# Tuning a minibinder against a HEPN domain-containing protein

Target, a HEPN domain-containing protein from Gammaproteobacteria: MLMSIAPDDLLSNAKRLCEGKQEFDWRCAASKAYYAAYHQCKVAAETLPEPPYDSKAMGVHDTLIKKFSTQSDLKFKSIGFMLREAKRIRKKADYDIDDLFEQWEAKETIKWAEKILAKLIE

Starting binder, 75 residues: QDAKEILEKLAENAEAFKELLEEAAEFTSKEFKDPRSYVFYLIDFLYPDIDDDEIEEILDNSSDLIEEIVEALKQ

Predicted starting complex, target first:
Amino acid sequence: MLMSIAPDDLLSNAKRLCEGKQEFDWRCAASKAYYAAYHQCKVAAETLPEPPYDSKAMGVHDTLIKKFSTQSDLKFKSIGFMLREAKRIRKKADYDIDDLFEQWEAKETIKWAEKILAKLIE
Amino acid sequence: QDAKEILEKLAENAEAFKELLEEAAEFTSKEFKDPRSYVFYLIDFLYPDIDDDEIEEILDNSSDLIEEIVEALKQ
């Protein structure tokens, strides 16, 4: 199977950017780390039931998180929790341009992504 | 006893969350040491359909129980 890039490529890119010297590098690192986890979770979620319908509009990120968090299996609940934490930081990195974003926030996102990816193969 | 069984089931279900938080303590800025915050995230983890405002109301009405729950889960 031929792929342009893989989730591992996104995580490797995030780690390289996290070692950069500029806030923009750290914001990009957090975004890439989140998407590494997001895409791997998206593949894993293909076998999970759809979450209960909610009359509120939900984006693709929140729908994916809910697919995991509503499972009775605590492994999947853990993945849902961790993905929500990574999304919170990614949202700050992508949209909160008036806030300071520091290297430790990128490191935190990378750690969440690593835990998610490890949990998915247990 | 029935009460002991309920607490054991709660502790059993919370063990994965406790492990998650212990690993996360090394890298997250989130403050989990505060008993109220710990119980907030435990409820959110176990019962994702309860919204944040409802969790806060439960905690406001159950402040004495928060520390009892945290102590019971340390066993």
């Amino acid at each position: 199977m031929l792929m342009s890039i893989a989730p591992d490529d996104l995580l490797s890119n995030a780690k390289r950017l996290c070692e950069g010297k500029q806030e923009f590098d750290w914001r990009c690192a957090a975004s890439k780390a989140y998407y590494a986890a997001y895409h791997q979770c998206k593949v894993a979620a293909e076998t999970l039931p759809e979450p209960p319908y909610d009359s509120k509009a939900m984006g693709v990120h929140d729908t994916l998180i809910k697919k995991f968090s509503t499972q009775s299996d605590l492994k999947f609940k853990s993945i849902g929790f961790m993905l929500r934490e990574a999304k919170r930081i990614r949202k700050k990195a992508d949209y909160d341009i008036d806030d300071l974003f520091e290297q430790w926030e990128a490191k935190e996102t990378i750690k969440w992504a690593e835990k998610i990816l490890a949990k998915l193969i247990e | 006893q029935d009460a002991k069984e309920i607490l054991e089931k709660l502790a059993e279900n919370a063990e994965a969350f406790k492990e998650l938080l212990e690993e996360a303590a090394e890298f997250t800025s989130k403050e989990f040491k505060d008993p109220r915050s710990y119980v907030f995230y435990l409820i959110d983890f176990l019962y994702p359909d309860i919204d944040d405002d409802e969790i806060e109301e439960i905690l406001d009405n159950s402040s004495d129980l928060i520390e009892e729950i945290v102590e019971a889960l340390k066993q």

The site was a helical surface of the target, with hydrophobic L74, F81, M82 and W112 among charged residues such as K77, R84, E85, R88, E108 and K115. The binder met it with two helices and their adjoining loops. Nothing was measured in a lab: every structure and effect here is a computed prediction. Each mutant was built on the best design so far, the baseline, and compared with it.

## The loop after helix 1

Were the binder to take on S29→R, the predicted result would be a large loss of binding. The small loop serine had rested against target W104, and with arginine there was no reliable docked arrangement. The long, charged side chain may not have suited this spot, and the baseline stayed.

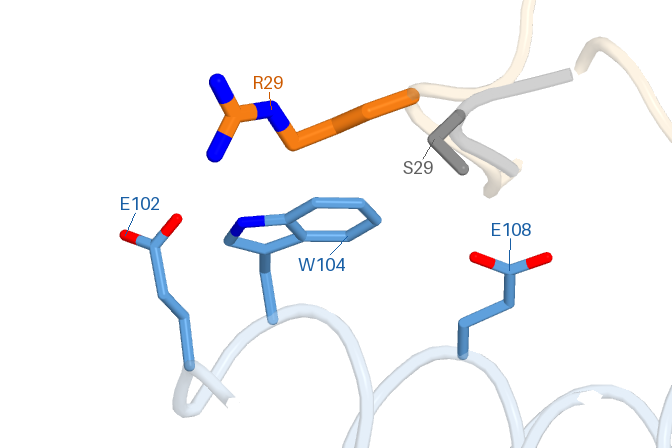
S29→R near target E102, W104 and E108, with the old side chain gray, the new one orange and target residues blue. Here and below, any dashes link polar atoms that lie close in one sampled model; some don't hold up in repeat predictions, and the text doesn't count them.

Within the binder, E12→P with F27→L sharply decreased predicted affinity. E12, in helix 1, had no lasting target contact, while loop residue F27 had nestled against target E108, K111, W112 and K115. The mutant could not be placed with confidence. Proline can disrupt a helix and leucine lacks a ring, so either might have been responsible.

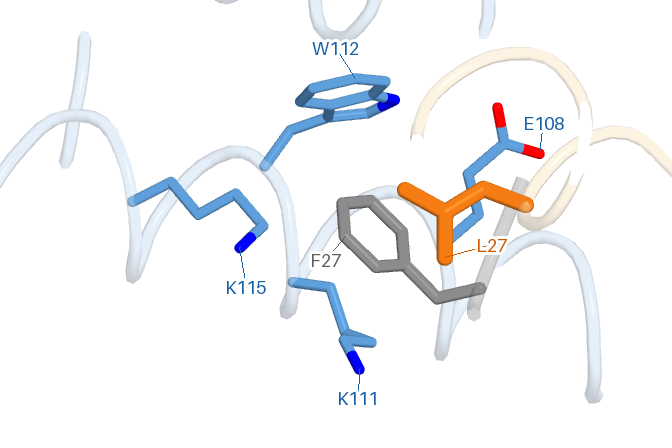
F27→L beside target E108, K111, W112 and K115.

The F27→Y, K30→H mutant, modelled against the target, showed a large loss in affinity. Tyrosine added a hydroxyl to the packed ring, and histidine replaced a loop lysine that had formed a salt bridge with target E85, albeit close to the target's like-charged R88. No dependable complex emerged, and the two effects could not be separated.

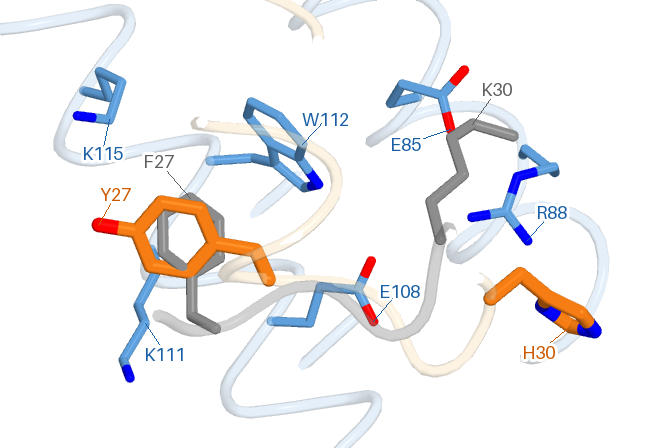
F27→Y and K30→H with target E85, R88, E108, K111, W112 and K115.

## Around target L74 and K77

In terms of predicted binding, N13→Q made the binder superior to the baseline. This helix 1 asparagine had only grazed target L74, whereas glutamine packed against it, plausibly thanks to its extra methylene. Elsewhere, the backbone of binder F45 gained a hydrogen bond to target K77, while packing was lost between F45 and target S78, and between K30 and target E85. This became the baseline.

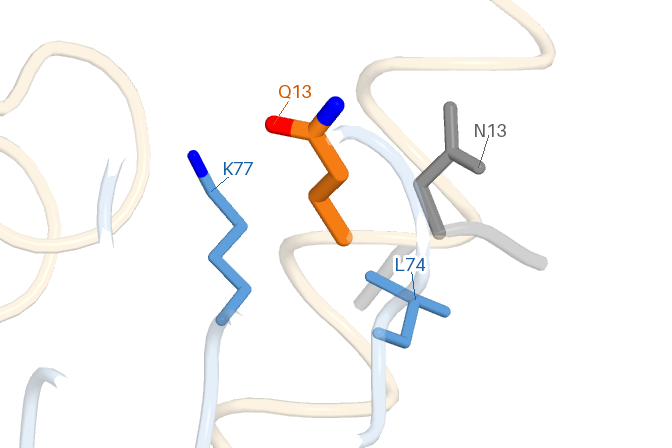
N13→Q near target L74 and K77.

The binder was next modified by L46→I, and its computed affinity rose. Both side chains at this helix 2 position merely brushed target K77, so the contacts did not explain the gain. The change was carried forward.

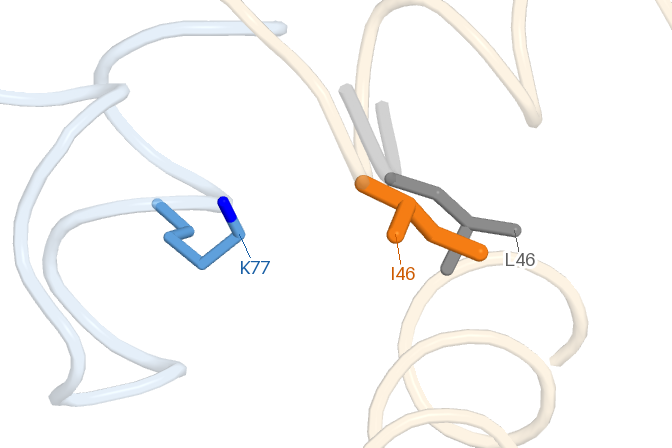
L46→I beside target K77.

With A16→E in helix 1, the expected result was a loss of binding. Glutamate kept alanine's packing on target L74 and added a hydrogen bond to target S78. That bond perhaps failed to repay the cost of pulling a charged group out of water beside a leucine, and alanine stayed.

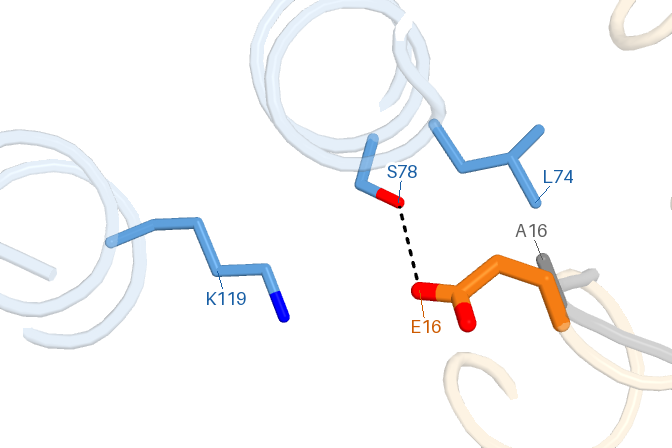
A16→E with target L74, S78 and K119.

## The loop and its flanking helices

Combining A16→E, F27→Y and S29→G greatly decreased the binder's predicted affinity. Beforehand, A16 had packed on target L74, F27 had occupied the patch around target W112, and S29 had only skimmed target W104. Afterwards there was no trustworthy placement. A16→E had already hurt alone, but its share here was unclear.

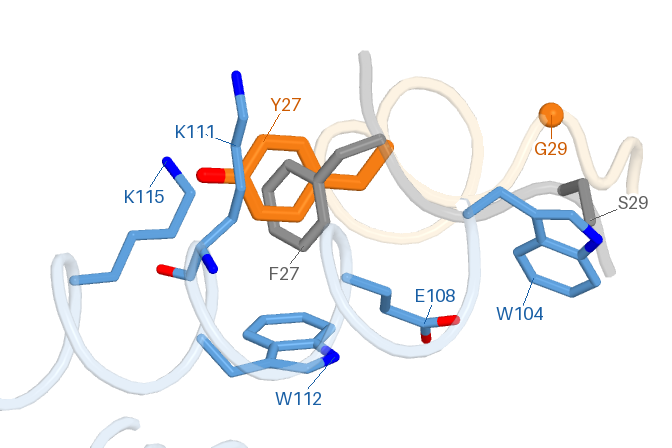
F27→Y and S29→G near target W104, E108, K111, W112 and K115.

The T28→S, S37→D mutant showed essentially no change in computed affinity. In the loop, serine kept threonine's hydrogen bond to target E108 and also packed against it, suggesting that threonine's methyl was dispensable here. Position 37, in helix 2, made no consistent target contact either way. Neither change was kept.

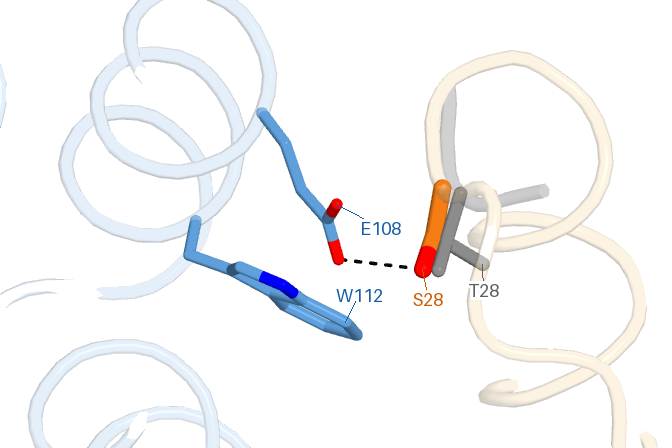
T28→S beside target E108 and W112.

For predicted binding, L20→M, S29→D and Y41→F together left the binder far inferior to the baseline. L20, in helix 1, had pressed against target S78, F81 and M82, and Y41, in helix 2, against F81. S29 had been on the fringe of target W104. A more flexible core side chain, a new loop charge or a missing hydroxyl could each have mattered, but no convincing complex remained to inspect.

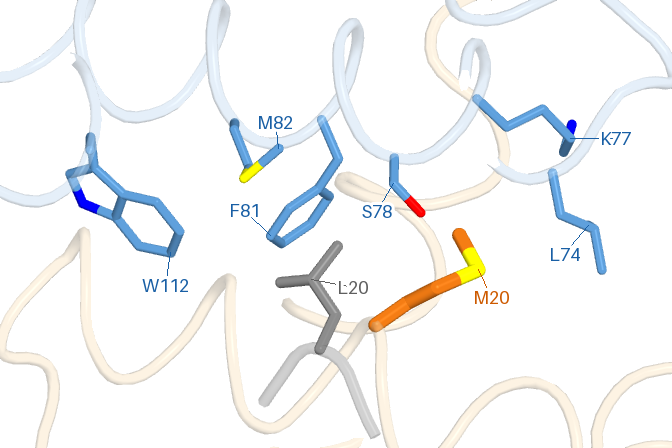
L20→M, laid onto the earlier design's pose, among target L74, K77, S78, F81, M82 and W112.

The binder then received F27→L alone, and its predicted affinity fell steeply. With the ring gone from target E108, K111, W112 and K115, the binder no longer docked reliably. Leucine is also hydrophobic, so the patch probably needed a broad, flat face against the tryptophan and the lysine stems. This change could have sufficed to sink the earlier mutant containing E12→P.

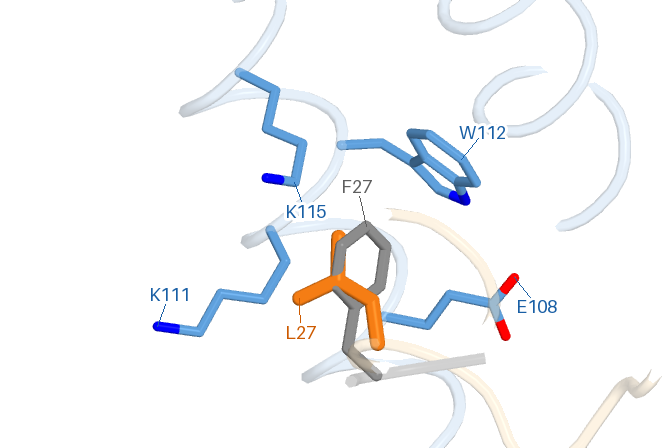
F27→L against target E108, K111, W112 and K115.

## The charged rim and the loop

Were the binder to adopt K9→Q and D44→S, the predicted result would be improved binding. Position 9 in helix 1 had no persistent target contact before or after. In helix 2, D44 had formed a salt bridge with target R84, which serine only grazed. The contacts did not account for the gain, though the bridge was evidently expendable. Both changes entered the baseline.

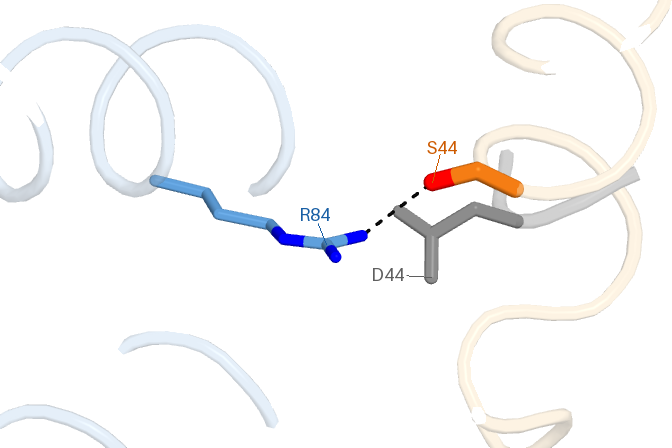
D44→S beside target R84.

Within helix 1, A14→G, A16→E and E23→D together caused a large drop in modelled affinity. A14 had made no steady target contact, A16 had packed on target L74, and E23 had formed a salt bridge with target K115. The mutant had no credible docking. Glycine and aspartate both favor helices less than the residues they replaced, which may have compounded the cost of A16→E.

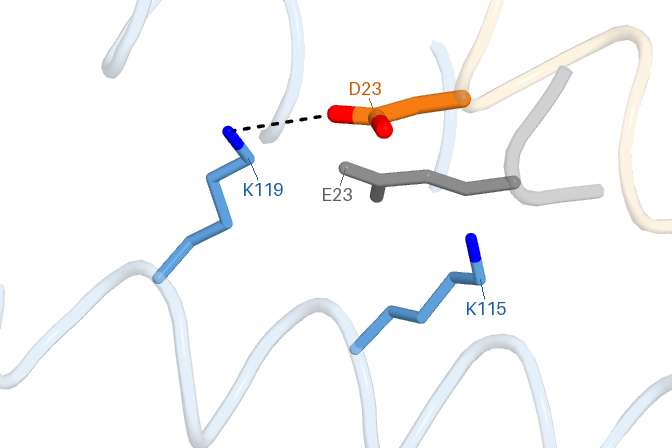
E23→D near target K115 and K119.

The F27→Y, T28→S mutant showed a loss in predicted affinity. This time tyrosine could be seen in a complex, packing on target K111 but no longer on E108, W112 or K115. S28 barely reached E108, and the hydrogen bond was gone. Since T28→S had been tolerated in an earlier mutant, the tyrosine hydroxyl was the likelier cause, though it was never tested alone.

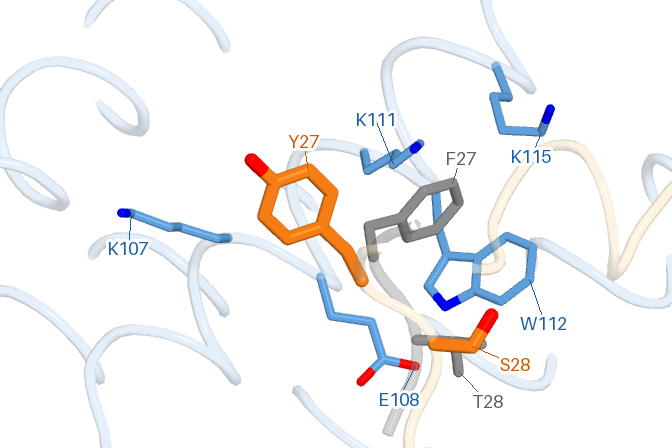
F27→Y and T28→S with target K107, E108, K111, W112 and K115.

In terms of computed binding, E23→D, S29→G and K30→D made the binder better than the baseline. The shorter D23 gave up the salt bridge to target K115, and G29 lost serine's packing on target W104. Position 30 had no steady target contact before or after, K30 having already lost its hold on target E85. Meanwhile, binder T28 traded its hydrogen bond to target E108 for packing on W112. Glycine may have let the loop settle differently, but no single change could be credited. All three were carried forward.

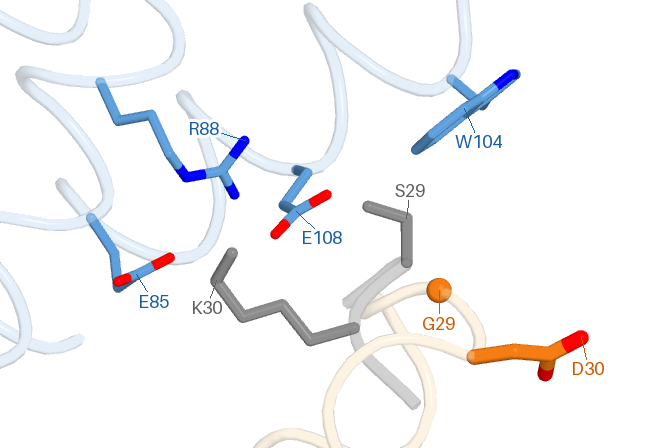
S29→G and K30→D near target E85, R88, W104 and E108.

The binder was modified by A16→E and F32→Y, and its predicted affinity held about steady. E16 still packed on target L74, adding a hydrogen bond to S78 and a salt bridge to K119. In the loop, F32 had packed on target F81 and E85. Tyrosine hydrogen-bonded to E85 and R88 and kept the E85 packing, but left F81. The new polar bonds may only have offset that loss and the cost of placing a charge at position 16. The baseline stayed.

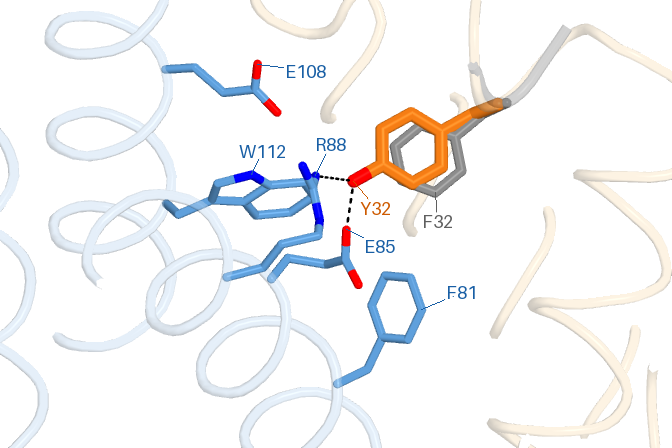
F32→Y with target F81, E85, R88, E108 and W112.

With E12→H and T28→K, the expected result was weaker binding. Position 12 only brushed target L74 either way. K28 packed on target E108 and formed a salt bridge with it, but gave up threonine's contact with W112. Binder L20 also came off target M82, and binder E31 lost both its salt bridge to target R88 and its unfavorable closeness to E85. The backbone of binder S44 gained a hydrogen bond to target R84. The lost hydrophobic packing plausibly outweighed the new bonds, and neither change was kept.

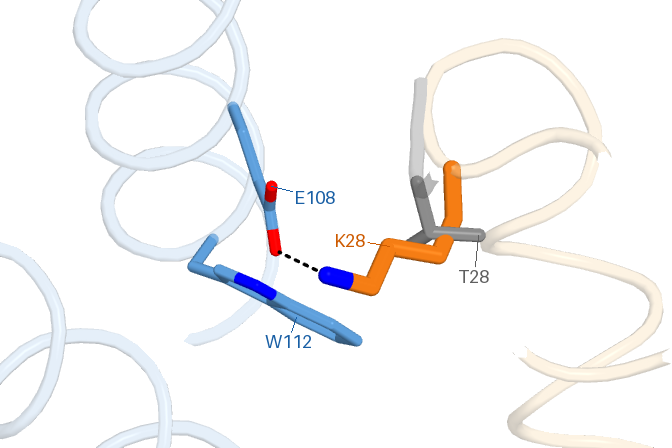
T28→K beside target E108 and W112.

## What this surface wants

The best design carried K9→Q, N13→Q, E23→D, S29→G, K30→D, D44→S and L46→I. It was predicted to bind far better than the start, with a confidently modelled interface.

Final binder: QDAKEILEQLAEQAEAFKELLEDAAEFTGDEFKDPRSYVFYLISFIYPDIDDDEIEEILDNSSDLIEEIVEALKQ

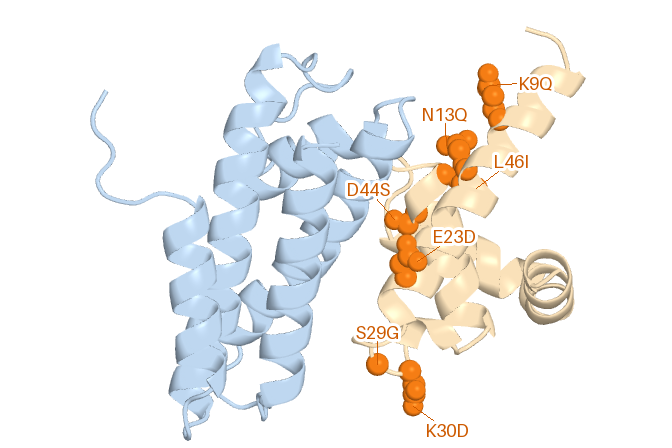
The final complex, with the target pale blue, the binder pale orange and side chains that differ from the start as orange spheres.

The predictions favored a hydrophobic center. Binder F17, L20, L21, F32, Y41 and F45 gathered around target F81, while L20, A24, F27 and T28 covered target W112, although several of these were never varied. The clearest preference was for phenylalanine at 27: leucine alone was very damaging, and every mutant with tyrosine there fared worse.

Near target L74, the predictions favored a small alanine at binder position 16 and glutamine over asparagine at 13. Isoleucine beat leucine at 46, and position 29 did best with small, uncharged serine or glycine. At the final rim, binder E31 and D49 paired with target R88 and K66, S44 hydrogen-bonded to target R84, and the backbones of F45 and I46 bonded to target K77.

The predictions argued against arginine at binder position 29, losing the ring at 27, and trading hydrophobic packing for polar bonds. Two improved mutants each gave up a salt bridge, while mutants that gained one did no better than their baseline.